Antibody substitutions against the putative HAD-hydrolase yfnB

The binder, an antibody Fv, covers the last helix of the target sequence, the strand and loops leading into it, and parts of neighbouring helices. This surface belongs to the putative HAD-hydrolase yfnB from Lachnospiraceae. All structures and binding outcomes here come from computation, not experiment.

Target sequence: MCQLYQTSLGEDCTPIHDALRVCSILHERGYKVSIITNGRSTTQHSRLSHSELTPMISDLFISEELGCQKPKKEFFDAVFSKLQISVSKALVIGDSLTSDIIGGIQYGIDTCWFNPNGSDNTMSQAPTYEIKQLSELLSIL

Starting design: VH: EVQLVESGGGLVQPGGSLRLSCAASGFTLSDYGISWVRQAPGKGLEWVSVILSSGRTFYADSVKGRFTISRHNSKNTLYLQMNSLRAEDTAVYYCARLQRDQTVWGQGTTVTVSS VL: DIVMTQSPSFLSASVGDRVTITCRASQGDRSFRVAWYQQKPGKAPKLLIYANSELASGVPSRFSGSGSGTEFTLTISSLQPEDFATYYCQQNHGTPPYTFGQGTKLEIK

Computed backbone of the complex, before any changes:
Amino acid sequence: MCQLYQTSLGEDCTPIHDALRVCSILHERGYKVSIITNGRSTTQHSRLSHSELTPMISDLFISEELGCQKPKKEFFDAVFSKLQISVSKALVIGDSLTSDIIGGIQYGIDTCWFNPNGSDNTMSQAPTYEIKQLSELLSIL
Amino acid sequence: EVQLVESGGGLVQPGGSLRLSCAASGFTLSDYGISWVRQAPGKGLEWVSVILSSGRTFYADSVKGRFTISRHNSKNTLYLQMNSLRAEDTAVYYCARLQRDQTVWGQGTTVTVSS
Amino acid sequence: DIVMTQSPSFLSASVGDRVTITCRASQGDRSFRVAWYQQKPGKAPKLLIYANSELASGVPSRFSGSGSGTEFTLTISSLQPEDFATYYCQQNHGTPPYTFGQGTKLEIK
């Protein structure tokens, strides 16, 4: 069974379009969704407690609580130590090239760059996937 | 049960047009990426086109500009509009859901482009 | 578009043999994951392996896949009579195109 790891892509007041529906369908397909974030513990717990996504989220990984942050290897070591899955069973989804995508590439995780505005990739290595809408994950997973 | 059923194949002259249909049952077609794949007589499989769940479309270079993939969500049906047909487009055409660990293929519909 | 090249294009083997089929992608600038399919005459292809090495449901364990980068391998550890067929690799990971290899026909010796 494949497991999916997803950073929070929604802002605290403007959820990303289709996020709830996509997460719901992915759960029906057997994926687990976790959040990885470089935010502060209190802020991130508050955002999640007020989000309609809360029932869909299996784990929340916060850099402040772990004592290390994306894109550092130690952050992902802590995540995979908790989840007890192989790296090949995970997908990092995020909008930050310098945090999410580089972190995933350097750790050896498949990466999905959420790029709704069509920004240019400024890195030397390409993400595994690039999507403009979250619903495109339904064509991947 | 999950099924894909193609229709609309037939004989057509070079330069002609044909529209293929693919009816999906047992799943919501727009929640997946769905491809057209063709196989010329005695030849290998050739990926032709895909429409993603978002509606974004992609085409093989060999058909770009001549073929258009589309879907009608309320009918749960996929289409392939083929224009400016050539003899080399002669093939069995499959619609297929090819993602993840389970694939769904239709039975295929035959297109023959001949004078 | 990406070209997927299978080797060999044709293979003659006996029941009980170990066979290996290789698939090479023309570009190495992204992480590829390939699927492997078996096709018998008059039938739609059947998935054997996805994501390079994951065995599809209901596929016998004598089938295995390996590889990374631009080179991938399908192995049948002990060939059975029902394994004589044509085999295809396909790049279906990342951004389209989802290109197939040209096929490898496996015939009984």

Numbering is sequential along each chain. At the start, heavy-chain G33, S53 and Q99 hydrogen-bond to the target's S135–L141 stretch. Salt bridges join heavy-chain D31 and R56 to target R21 and E136, and light-chain R33 and E54 to target D110 and K89. Each round modifies the working design, the best so far, and is compared with it.

In round 1, light-chain N to E at position 92 is predicted to be very helpful. In CDR-L3, N92 has no steady target contact, and E92 only grazes target Y129. Elsewhere, heavy-chain S54 gains a hydrogen bond to target E136, and heavy-chain R56 and Q99 settle against target K132 and L141, while heavy-chain L52 leaves target S139. The benefit may therefore be indirect. E92 enters the working design.

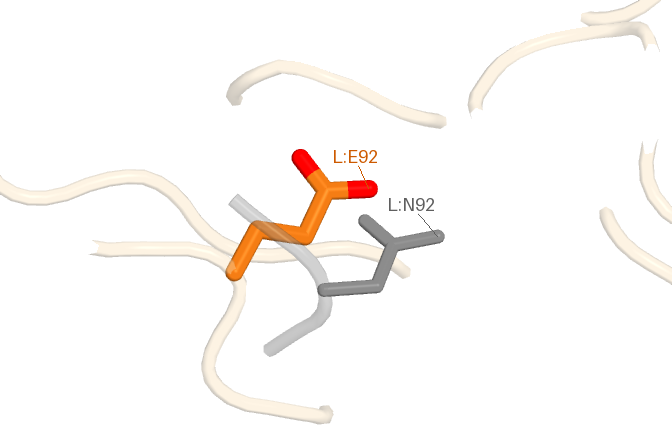
Light-chain N to E at position 92, with no target residue near enough to draw; close-ups show old side chains gray, new ones orange and target residues blue. Here and below, any dashes link polar atoms that lie close in one sampled model; the description keeps to bonds found in a majority of the models.

Round 2 pairs heavy-chain S to N at position 53 with light-chain E to D at position 54, and the result is predicted to be very harmful. In CDR-H2, N53 keeps the serine's hydrogen bonds to target S135 and S139, and in CDR-L2, D54 keeps the salt bridge to target K89. However, heavy-chain G33 loses its bond to target S139, and heavy-chain S54 lets go of target E136. The larger asparagine may displace its neighbours, but the two effects cannot be separated.

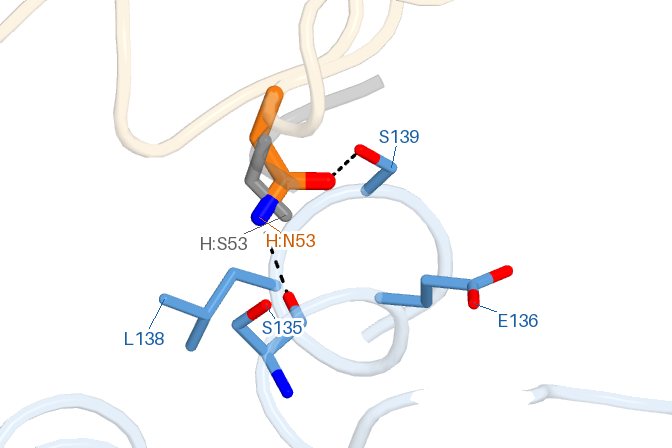
Heavy-chain S to N at position 53, with target S135, E136, L138 and S139.

Light-chain D to S at position 29, in round 3, is predicted to be harmless. The CDR-L1 aspartate hydrogen-bonds to the backbone of target A126, whereas serine makes no steady contact. That bond appears dispensable, but with no gain, D29 stays.

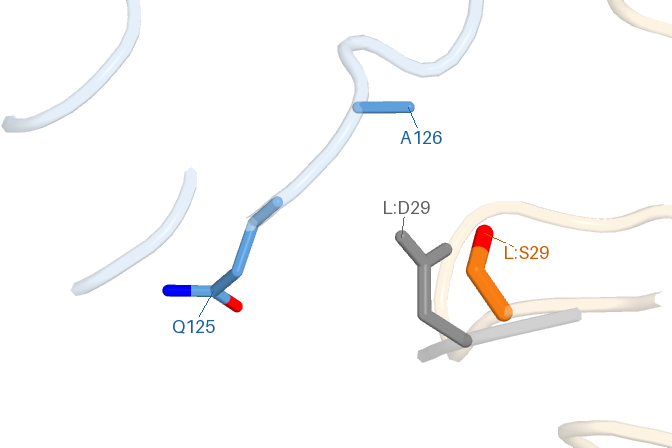
Light-chain D to S at position 29, beside target Q125 and A126.

Round 4 combines heavy-chain Q to R at position 102 with light-chain T to Y at position 95, a pair predicted to be helpful. In CDR-H3, Q102 bonds to the backbone of target L141; R102 instead bonds to the backbone of target R29 and lies against that residue. This brings like charges together, a cost the new contacts may offset. In CDR-L3, Y95 rests on target E130, which threonine only brushes. Heavy-chain L52 also returns to target S139. Both substitutions are carried forward.

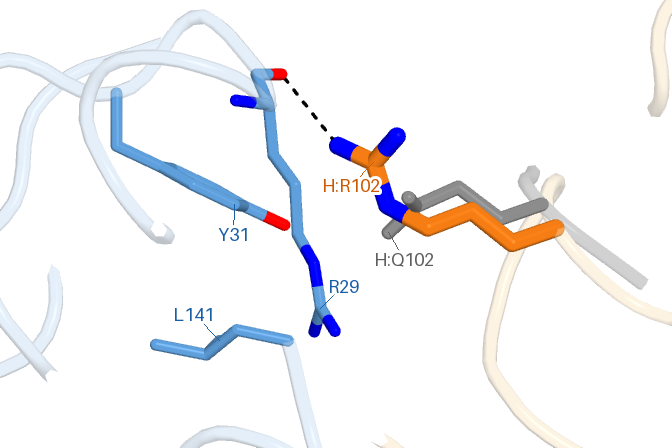
Heavy-chain Q to R at position 102, with target R29, Y31 and L141.

Round 5 reverses one of them, light-chain Y to T at position 95, and is predicted to be harmless. Contact with target E130 dwindles without evident cost, suggesting that heavy-chain R102 supplies most of the preceding gain. The working design keeps Y95.

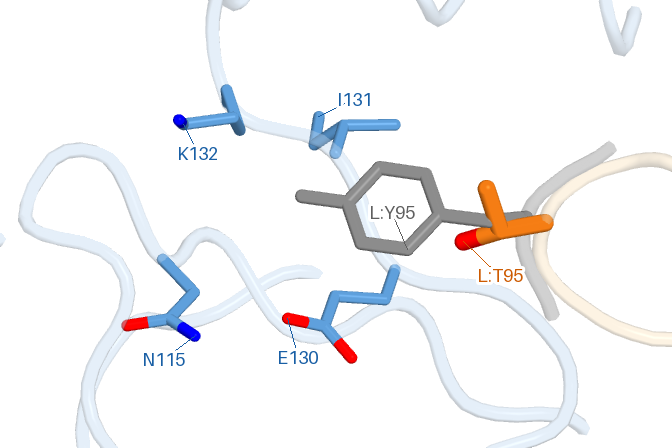
Light-chain Y to T at position 95, with target N115, E130, I131 and K132.

In round 6, heavy-chain T to I at position 57 is predicted to be neutral. Neither side chain at this CDR-H2 position steadily touches the target, so the added hydrophobicity has no apparent partner. T57 remains.

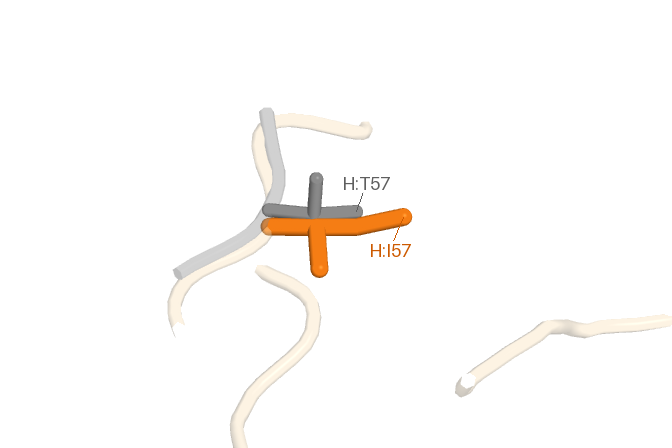
Heavy-chain T to I at position 57, with no target residue near enough to draw.

Round 7 retries light-chain D to S at position 29 on the updated working design, and it is again predicted to be harmless. The bond to target A126 fades to a glancing contact. Heavy-chain L52 leaves target S139, and light-chain G94 loses its backbone hydrogen bond with target T128, so these contacts also seem expendable. Serine is not adopted.

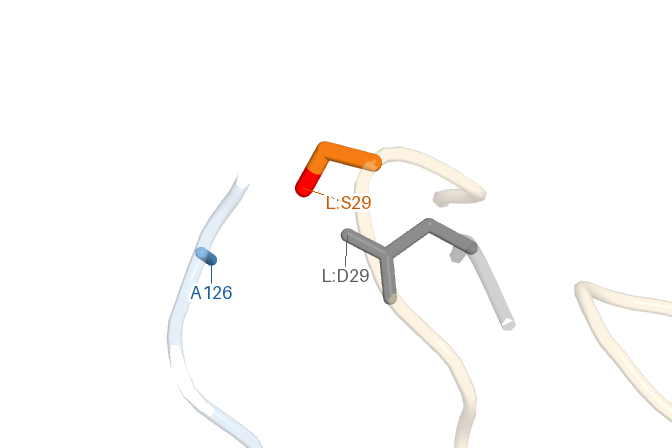
Light-chain D to S at position 29 near target A126, with the old binder laid onto the new pose.

Light-chain S to R at position 31, in round 8, is predicted to make little difference. The CDR-L1 serine bonds to the backbone of target A126 and sits against target T128. Arginine reaches instead to the backbone of target I109 and forms a salt bridge with target D110, while light-chain G94 loses its bond to T128. Gains and losses plausibly cancel, and S31 stays.

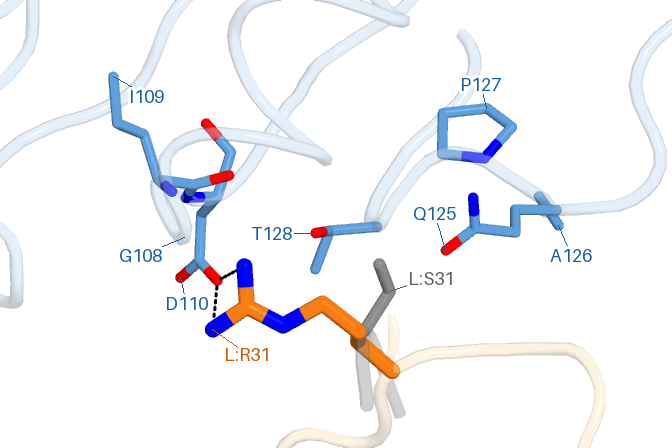
Light-chain S to R at position 31, with target I109, D110, A126 and T128 among the residues drawn.

For round 9, heavy-chain L to I at position 52 is predicted to be harmful. Both CDR-H2 side chains lie against target E136 and S139. With isoleucine, however, heavy-chain S54 and R56 lose their packing with target Q133 and K132, and a new bond from heavy-chain R102 to target Y31 evidently does not compensate. Branching nearer the backbone may shift the loop. Leucine is retained.

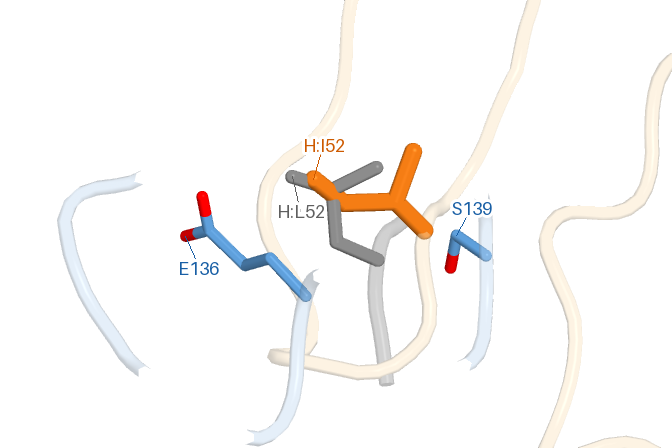
Heavy-chain L to I at position 52, with target E136 and S139.

Round 10 makes heavy-chain S to G at position 54, which is predicted to be harmless. Serine touches target Q133 and hydrogen-bonds to target E136, whereas glycine only skims Q133 and S135. Heavy-chain S53 also loses a bond to target S139. The contacts do not explain why these losses cost so little. S54 stays.

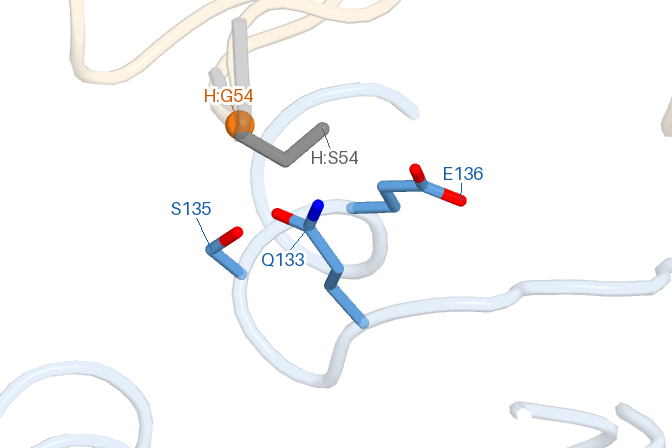
Heavy-chain S to G at position 54, with target Q133, S135 and E136.

Round 11 joins two light-chain substitutions, D to S at position 29 and Y to T at position 95, and together they are predicted to be harmless. Contacts with target A126 and E130 disappear, including the bond from light-chain S31 to A126. This edge of the interface seems tolerant even of combined losses. Neither substitution is kept.

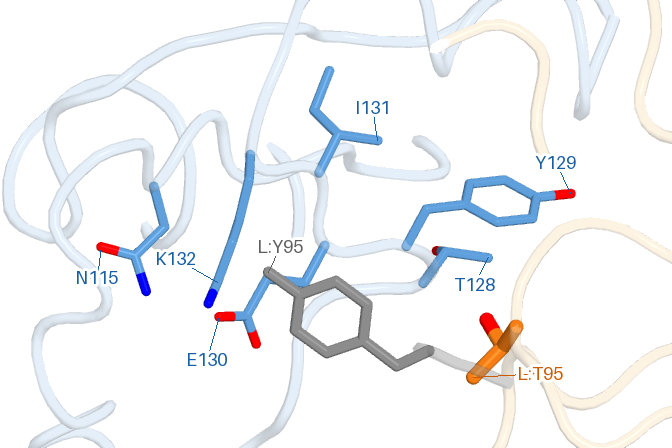
Light-chain Y to T at position 95, with target N115 and T128 through K132.

In round 12, light-chain Y to R at position 95 is predicted to have no clear effect. Arginine could in principle pair with target E130, but it gives up the tyrosine's packing there and finds no steady partner. An opposite charge nearby does not guarantee a salt bridge. Y95 remains.

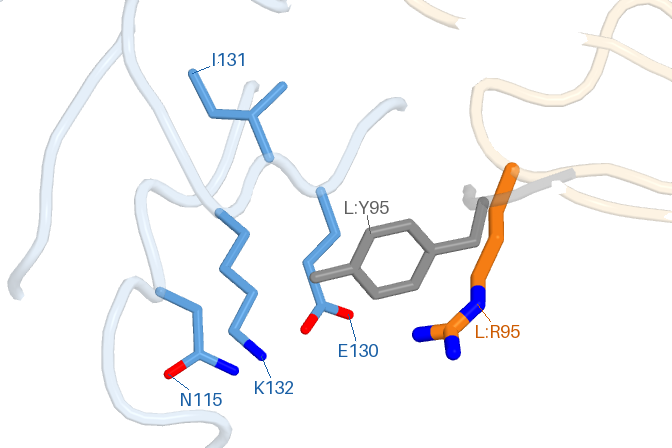
Light-chain Y to R at position 95, with target N115, E130, I131 and K132.

Heavy-chain R to K at position 56 and light-chain G to T at position 94, made together in round 13, are predicted to be very harmful. In CDR-H2, R56 lies against target K132 and forms a salt bridge with target E136; the shorter lysine holds neither despite its charge. Heavy-chain G33, L52 and S54 also lose contacts. In CDR-L3, T94 trades the glycine's backbone bond with target T128 for packing against Y129. That bond is lost harmlessly in other rounds, which casts suspicion on the lysine, although neither substitution is tested alone. Both are discarded.

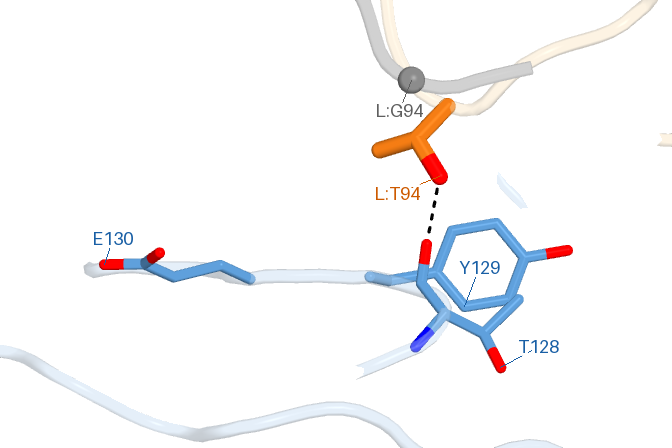
Light-chain G to T at position 94 near target T128, Y129 and E130, with the old binder laid onto the new pose.

Round 14 introduces heavy-chain S to R at position 53 and is predicted to be very harmful. The variant cannot be placed reliably on the target, so its contacts are unknown. Serine bonds closely to target S135 and S139, and arginine probably cannot fit that space. S53 stays.

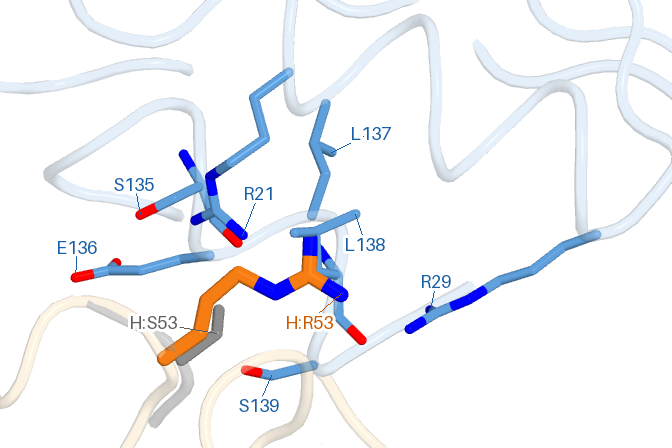
Heavy-chain S to R at position 53, laid onto the earlier design's pose, with target R21, R29 and S135 through S139.

In round 15, heavy-chain Q to W at position 99 is predicted to be severely harmful. The CDR-H3 glutamine bonds to the backbone of target L138 and nestles against S139, I140 and L141. Modelling finds no trustworthy arrangement with tryptophan, whose rigid rings may be too bulky for this spot. Glutamine is kept.

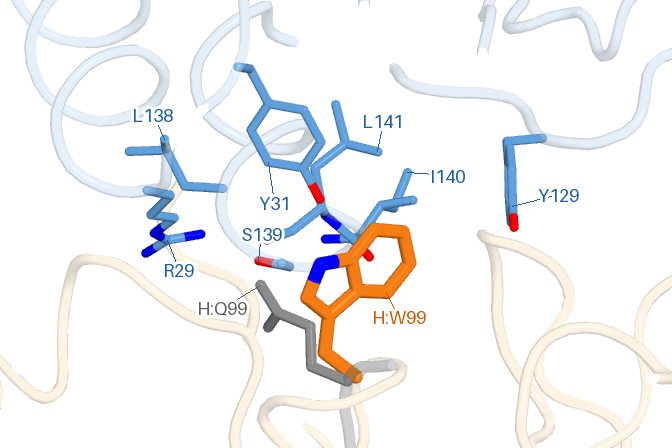
Heavy-chain Q to W at position 99, laid onto the earlier design's pose, with target R29, Y31, Y129 and L138 through L141.

Light-chain R to L at position 33, in round 16, is predicted to be harmful. The CDR-L1 arginine forms a salt bridge with target D110, while leucine leans on target T128 and Y129. Nonpolar contact appears a poor substitute for the charge pair, and R33 remains.

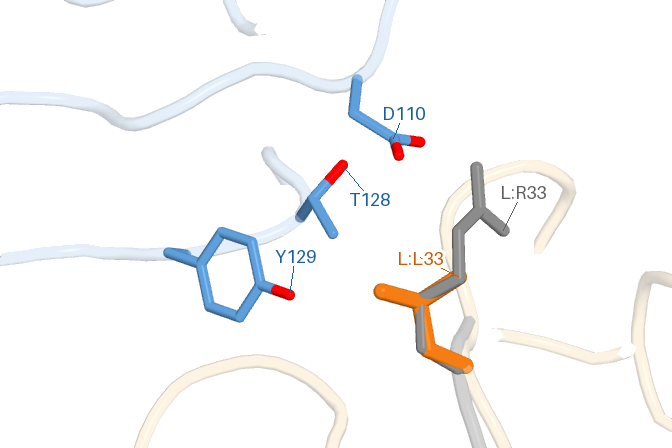
Light-chain R to L at position 33, with target D110, T128 and Y129.

Round 17 combines two heavy-chain substitutions, Y to F at position 32 and S to N at position 53, with an outcome predicted to be very harmful. In CDR-H1, F32 lies against target R29 as tyrosine does. N53 preserves the bonds to target S135 and S139 and adds contact with L138, while heavy-chain S54 leaves target Q133. These modest shifts hardly explain the drop. Asparagine is never tested alone, but every variant enlarging position 53 fares badly, which suggests crowding. The pair is rejected.

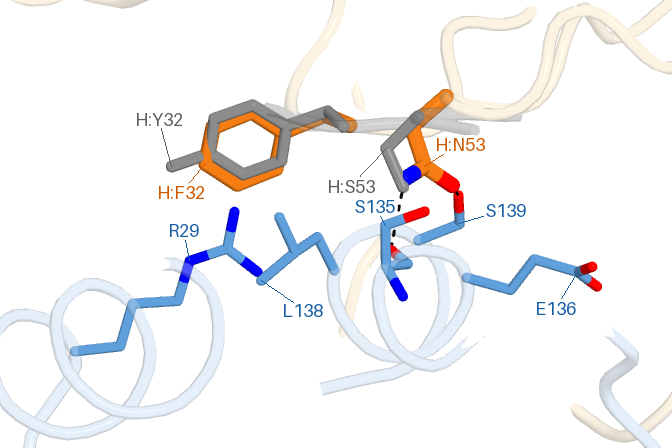
Heavy-chain Y to F at position 32 and S to N at position 53, with target R29, S135, E136, L138 and S139.

The best design overall is that of round 4, carrying light-chain E92 and Y95 and heavy-chain R102. Its interface is modelled with confidence, and it is predicted to bind far better than the starting design.

Final design: VH: EVQLVESGGGLVQPGGSLRLSCAASGFTLSDYGISWVRQAPGKGLEWVSVILSSGRTFYADSVKGRFTISRHNSKNTLYLQMNSLRAEDTAVYYCARLQRDRTVWGQGTTVTVSS VL: DIVMTQSPSFLSASVGDRVTITCRASQGDRSFRVAWYQQKPGKAPKLLIYANSELASGVPSRFSGSGSGTEFTLTISSLQPEDFATYYCQQEHGYPPYTFGQGTKLEIK

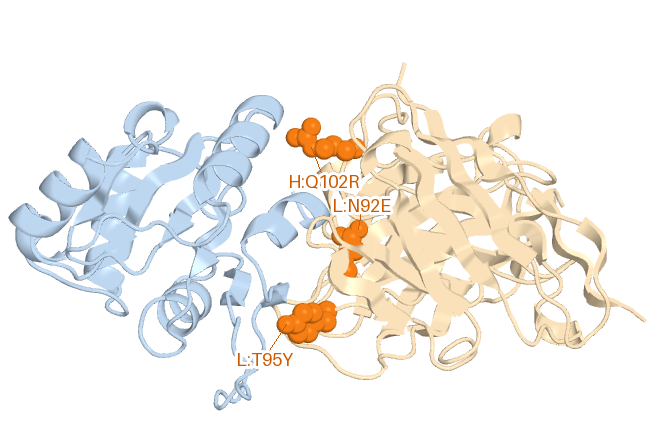
The whole final complex, with the target pale blue, the binder pale orange and side chains that differ from the start as orange spheres.

The predictions favor a close, polar fit around target S135–L141. On the heavy chain, this means a small serine at 53, glutamine at 99, leucine over isoleucine at 52 and probably arginine at 56 to reach target E136. Arginine at 102 appears to add a useful hold on target R29. On the light chain, they favor arginine at 33 for target D110 and glutamate at 92, whose role seems indirect. Light-chain positions 29, 31 and 95 and heavy-chain positions 54 and 57 tolerate the replacements tried. The main things to avoid are added bulk at heavy-chain 53 or 99 and the exchange of the D110 salt bridge for nonpolar contact.